# Edits to an antibody Fv against a STY4528 family replication protein

The target is a STY4528 family pathogenicity island replication protein from Enterobacteriaceae.

Target sequence: MKSDDRLLFLSNPQQSVPKRLLLARNLSPREKFTWQLLRLHACDDGSGVFPSYNELQGWLSDQPESEKASRSTVSNALMMLRITRWLSLCQRLRDEQSGRITGNLYALHDAPLTHADACRMDS

Starting Fv, numbered sequentially along each chain: VH: EVQLVESGGGLIQPGGSLRLSCAASGLTIDEHLMSWVRQAPGKGLEWVSVILQNGTTYYADSVKGRFTISRDNSKNTLYLQMNSLRAEDTAVYYCARFTIDESSWGQGTLVTVSS VL: DIQMTQSPSSLSASVGDRVTITCQASQDILFFLNWYQQKPGKAPKLLIYDADDLQTGVPSRFSGSGSGTDFTFTISSLQPEDIATYYCQQFSPSGMTFGQGTRLEIK

Folding the sequences together gives this model.
């Protein structure tokens, strides 16, 4: 993850957890909780700040007061959300003057979407 | 440090069966996306199979119905059961672990299918 | 299965040259595209993930770009140690398909 990554959630504006996520058999409880941590930070205008690995390592720990989860634990949870299409990398963010990539825009979904639909902002 | 060590390769006749093993250390195998990738002599990389953290498996069309990926979590070992082997299955078989931003590969084990 | 078409199949260039390799997916894969380097007798090495993110320890002369179906891999100033075969790979659990490979030689 880049330090300027952004997180978008365009679906239901209420902070309820999707029933389909909770009952999904292709995700572990940790992966479902990771989705919820991302939802907490996501905004419908794309201004949400994607949590850092360090923050996610703290929140995903089995012993949060004395240990952090490994970087691999965080990476694996994010990978599973991406390959099950609950989370999509949609866009590289660029500085208008330099054209340099400054971060990424991710979309968090309330249901798995196809790659063709995952990043449609006008739908 | 992650290490993946393949074994079980060898010479086999067409129609035969062979089981490859991949012993892992430095990682817990059921927490990762584990895959087999093969490379025929002088040819490119060809993905063979994957097992996800949740146990779901996928196969390349060329091996579907003949090969089975599995794992034994108590031995921290990945397996590839290869049945009905053909000459075109001749390759070096790699065990690999993938994450979003990393890949770990073994050194490969050679399978030769020849009369 | 998603097909990955990589071009060119082989390439010869001088030290210091800019080298470009392309990869086209048969359907939209967003940014799920990796680039690998493989030297003779060695396992592949991941250079670039998510189309343009450099793996730790990979020199900055390597870069990638693209999204959707069209992707590009670039070496800005070719070095002697870059002799290898390069592969793109779409990264999806249902099909981790590789391109055919590009053999890179230095004059």
């Amino acid at each position: 993850m880049k330090s300027d990554d952004r997180l978008l959630f365009l679906s239901n504006p209420q902070q309820s957890v999707p029933k389909r996520l909770l009952l999904a058999r292709n995700l572990s409880p940790r992966e479902k909780f990771t989705w919820q941590l991302l939802r907490l930070h996501a905004c419908d205008d794309g201004s949400g700040v994607f949590p850092s690995y360090n923050e996610l390592q703290g929140w995903l720990s089995d012993q949060p007061e004395s240990e952090k989860a490994s970087r691999s634990t965080v990476s694996n949870a994010l990978m599973m959300l991406r390959i099950t299409r609950w989370l999509s990398l949609c866009q590289r963010l660029r500085d208008e003057q330099s054209g340099r990539i400054t971060g990424n825009l991710y979309a968090l979904h309330d249901a798995p979407l196809t790659h063709a639909d995952a990043c449609r902002m006008d739908s | 440090e992650v290490q993946l060590v393949e074994s079980g390769g060898g010479l086999i006749q067409p129609g035969g069966s062979l089981r490859l093993s991949c012993a892992a250390s430095g990682l817990t195998i059921d927490e990762h996306l584990m895959s087999w990738v093969r490379q025929a002599p002088g040819k490119g990389l060809e993905w063979v199979s994957v097992i996800l953290q949740n146990g779901t498996t996928y196969y390349a069309d060329s091996v579907k119905g003949r090969f089975t990926i599995s794992r034994d979590n108590s031995k921290n070992t990945l397996y590839l059961q290869m049945n009905s082997l053909r000459a075109e299955d001749t390759a070096v078989y790699y065990c690999a672990r993938f994450t979003i931003d990393e890949s770990s590969w073994g050194q490969g084990t050679l399978v030769t299918v020849s009369s | 299965d998603i097909q990955m078409t990589q071009s060119p199949s082989s390439l010869s260039a001088s030290v210091g040259d800019r080298v470009t390799i392309t990869c086209q997916a048969s359907q939209d894969i967003l940014f799920f595209l990796n680039w690998y380097q493989q030297k003779p007798g060695k396992a592949p090495k991941l250079l670039i993930y998510d189309a343009d993110d450099l793996q730790t320890g990979v020199p900055s002369r390597f870069s990638g770009s693209g999204s959707g179906t069209d992707f590009t891999f670039t070496i800005s100033s070719l070095q002697p140690e870059d002799i290898a075969t390069y592969y793109c790979q779409q990264f999806s659990p249902s099909g981790m398909t590789f391109g055919q490979g590009t053999r890179l030689e230095i004059k």

All structures and binding effects described here are computed predictions, not measurements.

Step 1. Predicted engagement of the target by the light-chain Phe31→Asp variant wanes sharply against the starting design, the initial reference. In CDR-L1, Phe31 lies against a target strand, contacting Leu89, Cys90, Gln91 and Arg92. The variant has no reliable pose, probably because a small carboxylate cannot cover this surface.

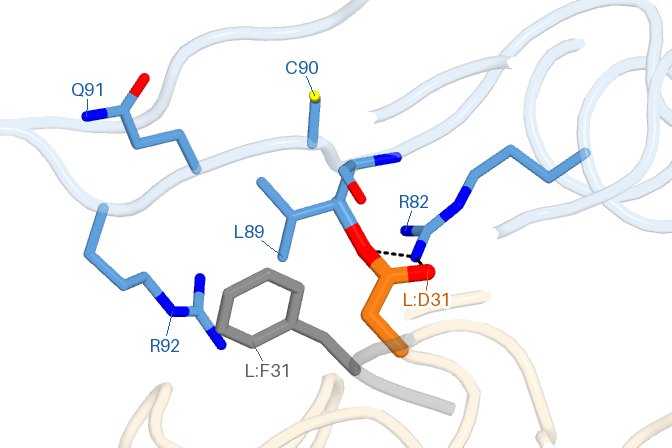
Light-chain Phe31→Asp beside target Arg82 and Leu89 to Arg92, with the old side chain gray, the new one orange and target residues blue. These views use one predicted model apiece and draw its polar contacts as dashes; the discussion ignores those that don't recur across predictions.

Step 2. Light-chain Phe31→Tyr and Asp50→His are assessed together, and the predicted verdict is a large loss. Asp50, in CDR-L2, forms a salt bridge with target Arg82, rests against Leu89 and makes a backbone hydrogen bond with Arg92. Histidine removes its negative charge, while tyrosine adds a hydroxyl at the strand. No dependable pose emerges, and either edit could be responsible.

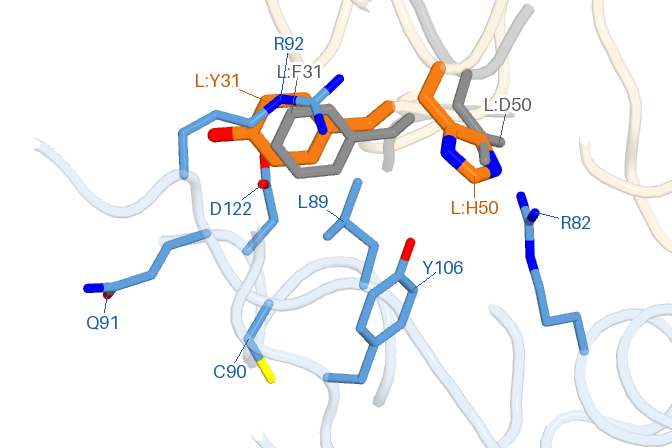
Light-chain Phe31→Tyr and Asp50→His with target Arg82 and Leu89 to Arg92.

Step 3. By the model's reckoning, the light-chain Phe31→His variant is a much weaker binder than the reference. Its placement on the target is uncertain. Histidine is aromatic but smaller and more polar, suggesting that the strand needs more than just a flat ring.

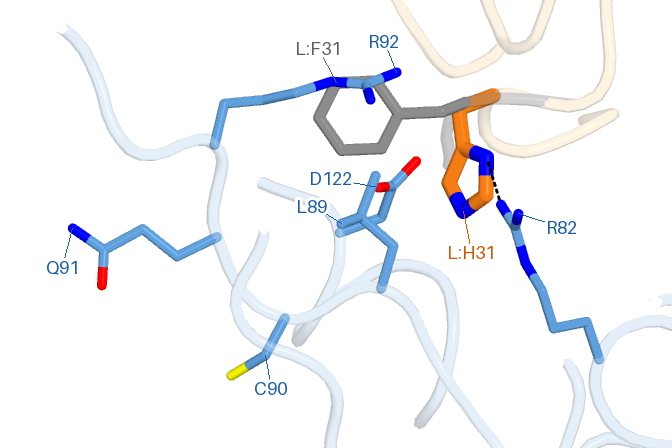
Light-chain Phe31→His with target Arg82 and Leu89 to Arg92.

Step 4. Under heavy-chain Thr99→Tyr and light-chain Ala51→Glu, predicted affinity drops steeply. Thr99 in CDR-H3 only grazes target Ser75, Asn76 and Met79, and Ala51 in CDR-L2 only brushes target Arg92. Both replacements are larger, so crowding is possible, but without a trustworthy pose the contacts offer no explanation.

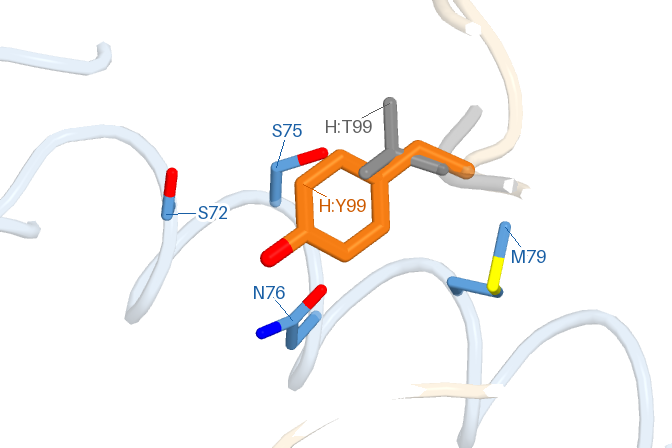
Heavy-chain Thr99→Tyr, laid onto the earlier design's pose, with target Ser72, Ser75, Asn76 and Met79.

Step 5. With heavy-chain Asn54→Leu and light-chain Phe31→His, modelled engagement falls markedly. Asn54, in CDR-H2, hydrogen-bonds to the backbone of target Asn26, which a leucine side chain cannot do. The pose is again unresolved, but His31 does the same alone, so the leucine's effect is unknown.

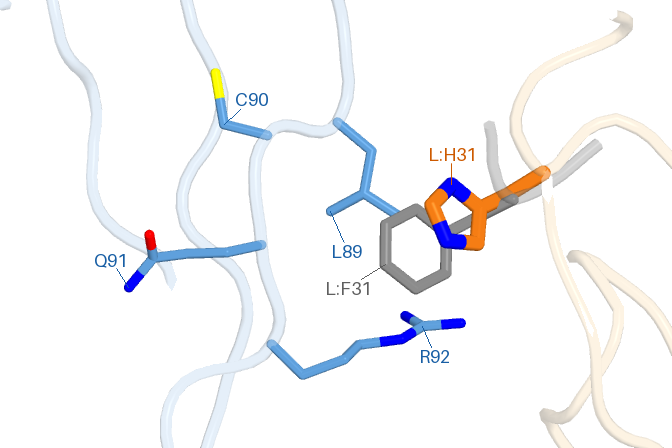
Light-chain Phe31→His with target Leu89, Cys90, Gln91 and Arg92.

Step 6. Heavy-chain His32→Tyr receives a predicted verdict of gain and becomes the reference. This CDR-H1 position trades a hydrogen bond to target Asn76 for packing against Ser72 and Asn76, and the larger ring may sit better along their helix. Heavy-chain Leu33, through a backbone bond, and Gln53 now hydrogen-bond to Asn76 instead. Heavy-chain Asn54 shifts its bond from the target Asn26 backbone to that of Arg25, and light-chain Pro93 leaves target Ile83.

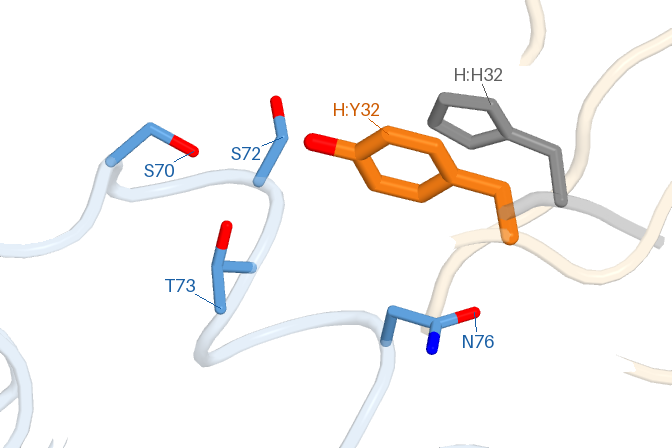
Heavy-chain His32→Tyr with target Ser70, Ser72, Thr73 and Asn76.

Step 7. The variant with heavy-chain Leu52→Ile and light-chain Phe31→Trp is computed to bind more weakly than the reference. Leu52 in CDR-H2 touches target Met80, whereas isoleucine makes no lasting contact. Tryptophan retains target Leu89 and Arg92 but misses Cys90 and Gln91. Both edits preserve hydrophobicity yet shed contacts, suggesting that shape matters, although their effects cannot be separated.

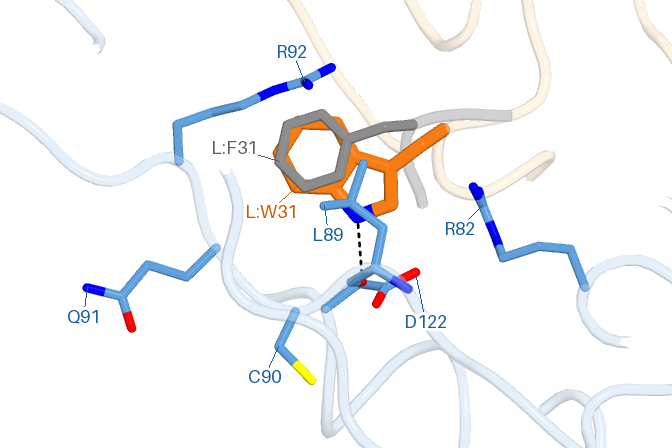
Light-chain Phe31→Trp with target Arg82 and Leu89 to Arg92.

Step 8. Under light-chain Asp28→Asn and Phe32→Tyr, both in CDR-L1, expected affinity holds about steady, and the reference stays. Position 28 exchanges packing on target His115 for a backbone hydrogen bond to it. Tyr32 keeps target Arg82, gives up Met79 and Ile83, reaches Leu89 and His115, and hydrogen-bonds to the Leu89 backbone. The gains and losses appear to cancel.

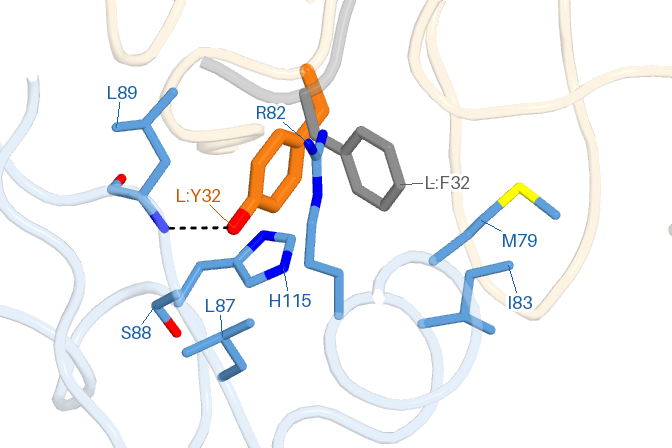
Light-chain Phe32→Tyr with target Met79, Arg82, Ile83, Leu89 and His115.

Step 9. Predicted engagement by the variant with heavy-chain Ile100→Asn and light-chain Phe31→Arg wanes. In CDR-H3, Asn100 preserves isoleucine's contacts with target Leu78 and Met79 and adds hydrogen bonds to Ser75 and Arg82, but puts a polar amide against greasy side chains. Arg31 loses target Cys90 and Gln91 and brings a positive charge near Arg92. Either mismatch could outweigh the added bonds.

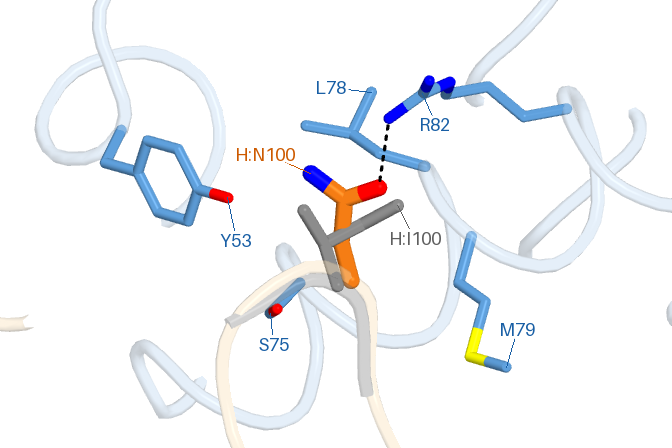
Heavy-chain Ile100→Asn with target Ser75, Leu78, Met79 and Arg82.

Step 10. For light-chain Phe91→Lys, the computed verdict is a large loss. This CDR-L3 ring rests on target Met79 and Ile83, and lysine keeps only Met79. Heavy-chain Gln53 also loses its bond to target Asn76. A flexible, charged side chain probably suits this hydrophobic helix face poorly.

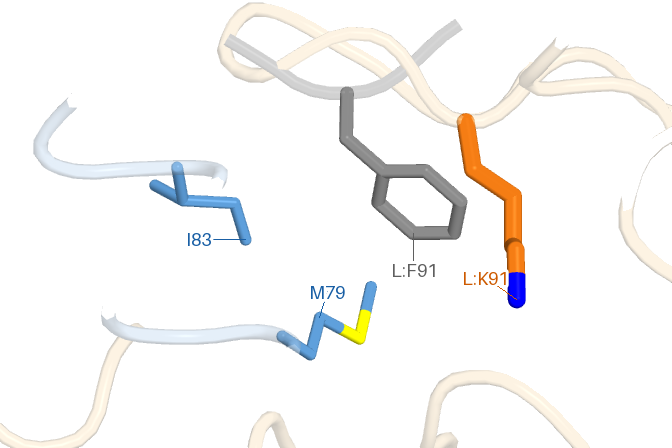
Light-chain Phe91→Lys with target Met79 and Ile83.

Step 11. The model rates the variant with heavy-chain Leu33→Tyr and light-chain Ser92→Asp a far weaker binder than the reference. Tyr33 extends its packing from target Met80 to Met79 and Ile83, but the backbone bond to Asn76 disappears and heavy-chain Leu52 loses Met80. Asp92 in CDR-L3 forfeits serine's faint contact with target Ile83. Crowding by the ring or an unpaired charge could be responsible.

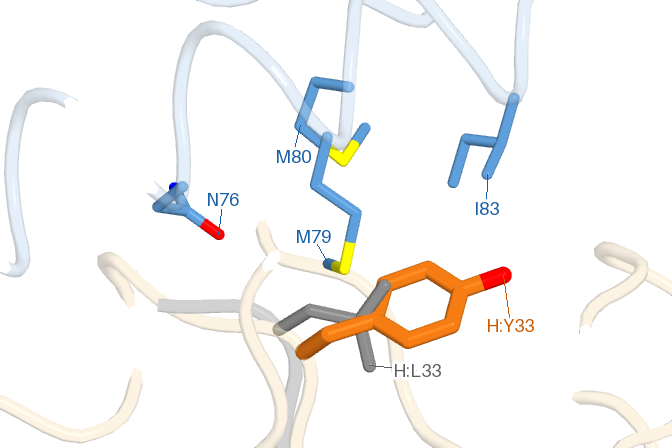
Heavy-chain Leu33→Tyr with target Asn76, Met79, Met80 and Ile83.

Step 12. Under heavy-chain Ile100→Val and light-chain Phe31→Gln, modelled affinity goes down substantially. The shorter valine still meets target Ser75, Leu78 and Met79 but no longer Arg82. Glutamine hydrogen-bonds to target Arg92 yet misses Cys90 and Gln91. Reduced nonpolar coverage at either site is a plausible cause.

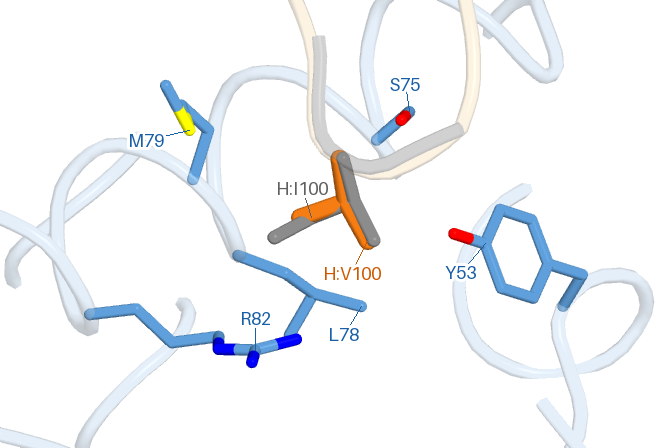
Heavy-chain Ile100→Val with target Ser75, Leu78, Met79 and Arg82.

Step 13. With heavy-chain Asp101→Arg, predicted engagement weakens greatly. Asp101 in CDR-H3 forms a salt bridge with target Arg71 and a hydrogen bond with Ser75. Arginine makes neither and merely skims target Met1 and Lys2, while heavy-chain Tyr32, Leu33 and Thr99 lose contacts with the helix. Reversing the charge beside Arg71 likely unsettles this region.

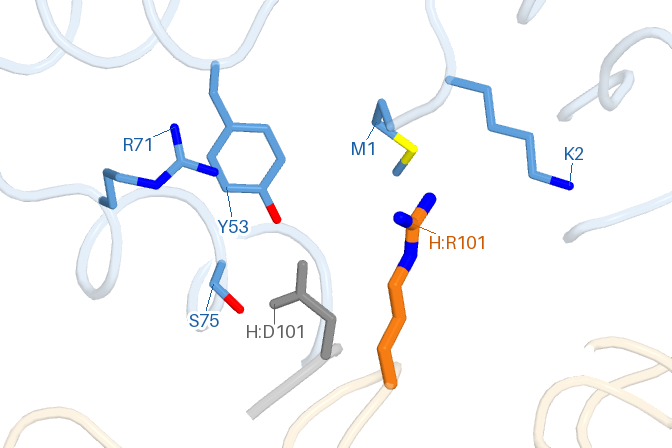
Heavy-chain Asp101→Arg with target Met1, Lys2, Arg71 and Ser75.

Step 14. Heavy-chain Leu52→Tyr and Gln53→Asn together yield a predicted gain, and both pass into the reference. Tyr52 keeps target Met80 and also reaches Asn26. Asn53 retains the hydrogen bond to target Glu31 and packs against it, while releasing Asn76 and Met80. A ring spanning helix and loop, beside a shorter amide, may fit CDR-H2 more closely to the target, but neither edit is tested alone.

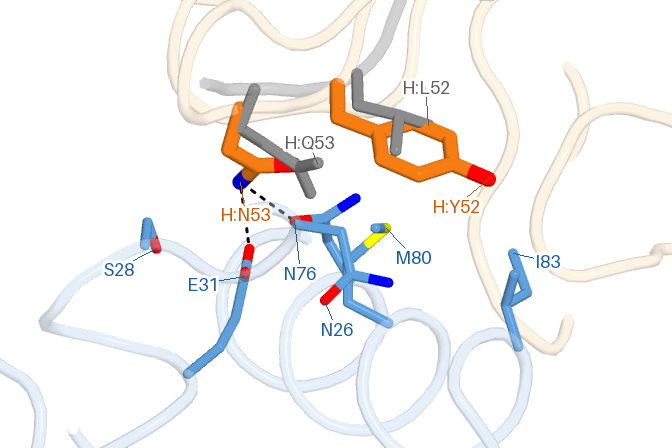
Heavy-chain Leu52→Tyr and Gln53→Asn with target Asn26, Glu31, Asn76 and Met80.

Step 15. In the model, the variant with heavy-chain Phe98→Asp and light-chain Asp50→Glu binds far more weakly than the reference. The first edit replaces a CDR-H3 ring on target Met79 with a charge. The second keeps the charge that pairs with target Arg82 but lengthens its reach. No convincing pose results, so the cause remains open.

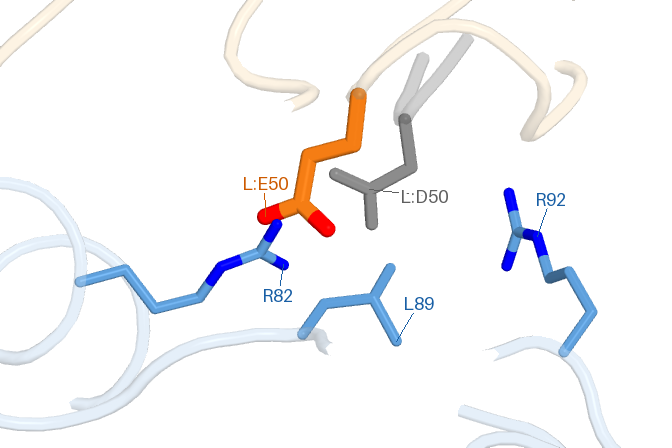
Light-chain Asp50→Glu, laid onto the earlier design's pose, with target Arg82, Leu89 and Arg92.

Step 16. Under heavy-chain Asn54→Ser and light-chain Phe32→Asp, predicted affinity goes up, and the variant becomes the reference. Ser54 loses target Ser28 but hydrogen-bonds to the backbone of Asn26 as well as Arg25. Asp32 replaces packing on target Arg82 and Ile83 with salt bridges to Arg82 and Arg85 and a hydrogen bond to His115. Heavy-chain Leu33 and Tyr52 now cover Ile83. Both charge pairing and a closer loop fit may contribute.

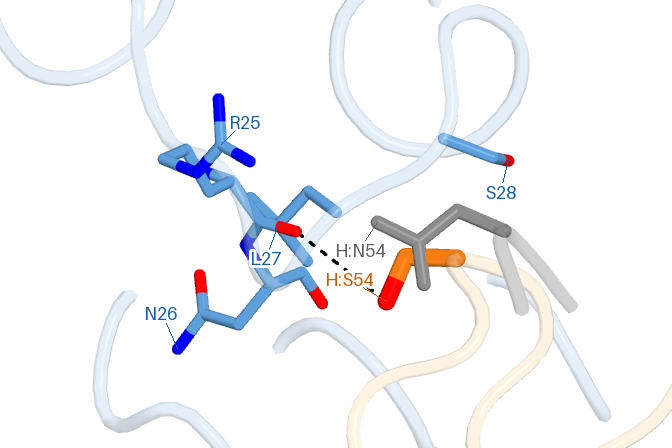
Heavy-chain Asn54→Ser with target Arg25, Asn26, Leu27 and Ser28.

Step 17. Computed engagement by the variant with heavy-chain Glu31→Tyr and Thr99→His declines. Tyr31 in CDR-H1 keeps the backbone bond to target Asn76. His99 adds bonds to the target Ser75 and Asn76 backbone and shifts its packing from Asn76 to Met79. However, heavy-chain Ser54 loses its bond to target Asn26, and Glu102 its packing on Ser72. The added bulk may displace these neighbours, though the contacts give no clear answer.

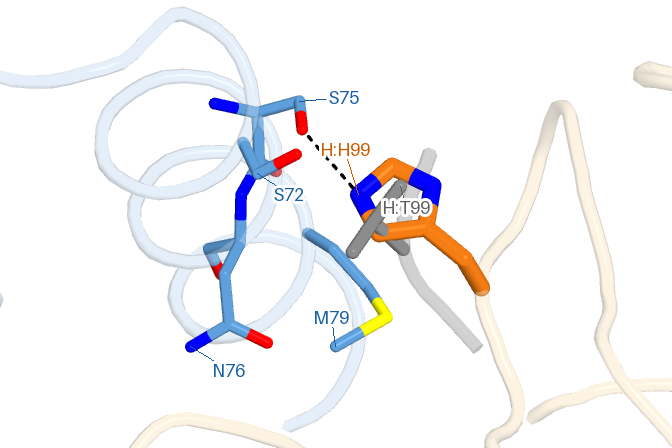
Heavy-chain Thr99→His with target Ser72, Ser75, Asn76 and Met79.

The best design is that of step 16, predicted to bind far better than the start, with a confidently modelled interface. It carries heavy-chain His32→Tyr, Leu52→Tyr, Gln53→Asn and Asn54→Ser, and light-chain Phe32→Asp.

Final Fv: VH: EVQLVESGGGLIQPGGSLRLSCAASGLTIDEYLMSWVRQAPGKGLEWVSVIYNSGTTYYADSVKGRFTISRDNSKNTLYLQMNSLRAEDTAVYYCARFTIDESSWGQGTLVTVSS VL: DIQMTQSPSSLSASVGDRVTITCQASQDILFDLNWYQQKPGKAPKLLIYDADDLQTGVPSRFSGSGSGTDFTFTISSLQPEDIATYYCQQFSPSGMTFGQGTRLEIK

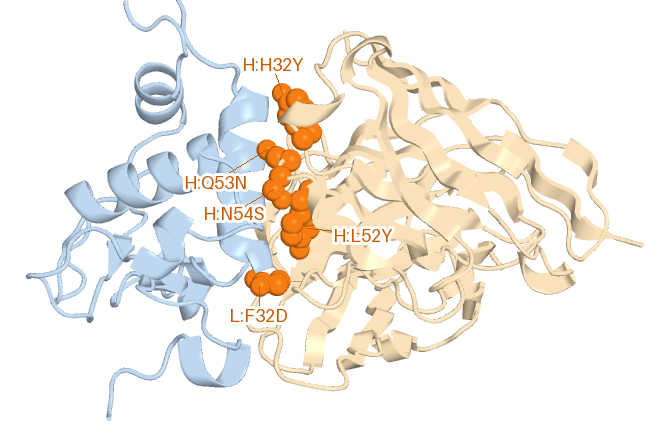
The final complex, with the target pale blue, the binder pale orange and side chains that differ from the start as orange spheres.

The predictions favor nonpolar cover for the target's helical Leu78, Met79, Met80 and Ile83, supplied by heavy-chain Leu33, Tyr52 and Ile100 and light-chain Phe91. They also favor heavy-chain Tyr32 against target Ser72 and Asn76, and light-chain Phe31 on the strand from Leu89 to Arg92, where every variant carrying a replacement fares worse.

Around these patches, the favored designs meet basic residues with acids: heavy-chain Asp101 for target Arg71, light-chain Asp32 for Arg82 and Arg85, light-chain Asp50 for Arg82, and light-chain Asp52 and Asp53 for Arg92. Small polar heavy-chain residues, Asn53 and Ser54, bond to target Glu31 and the Arg25–Asn26 backbone respectively.

The predictions disfavor positive charge facing the target's arginines and charged side chains on its hydrophobic patches. Larger residues at heavy-chain positions 33 and 99 also look unfavorable, although that evidence comes only from paired edits.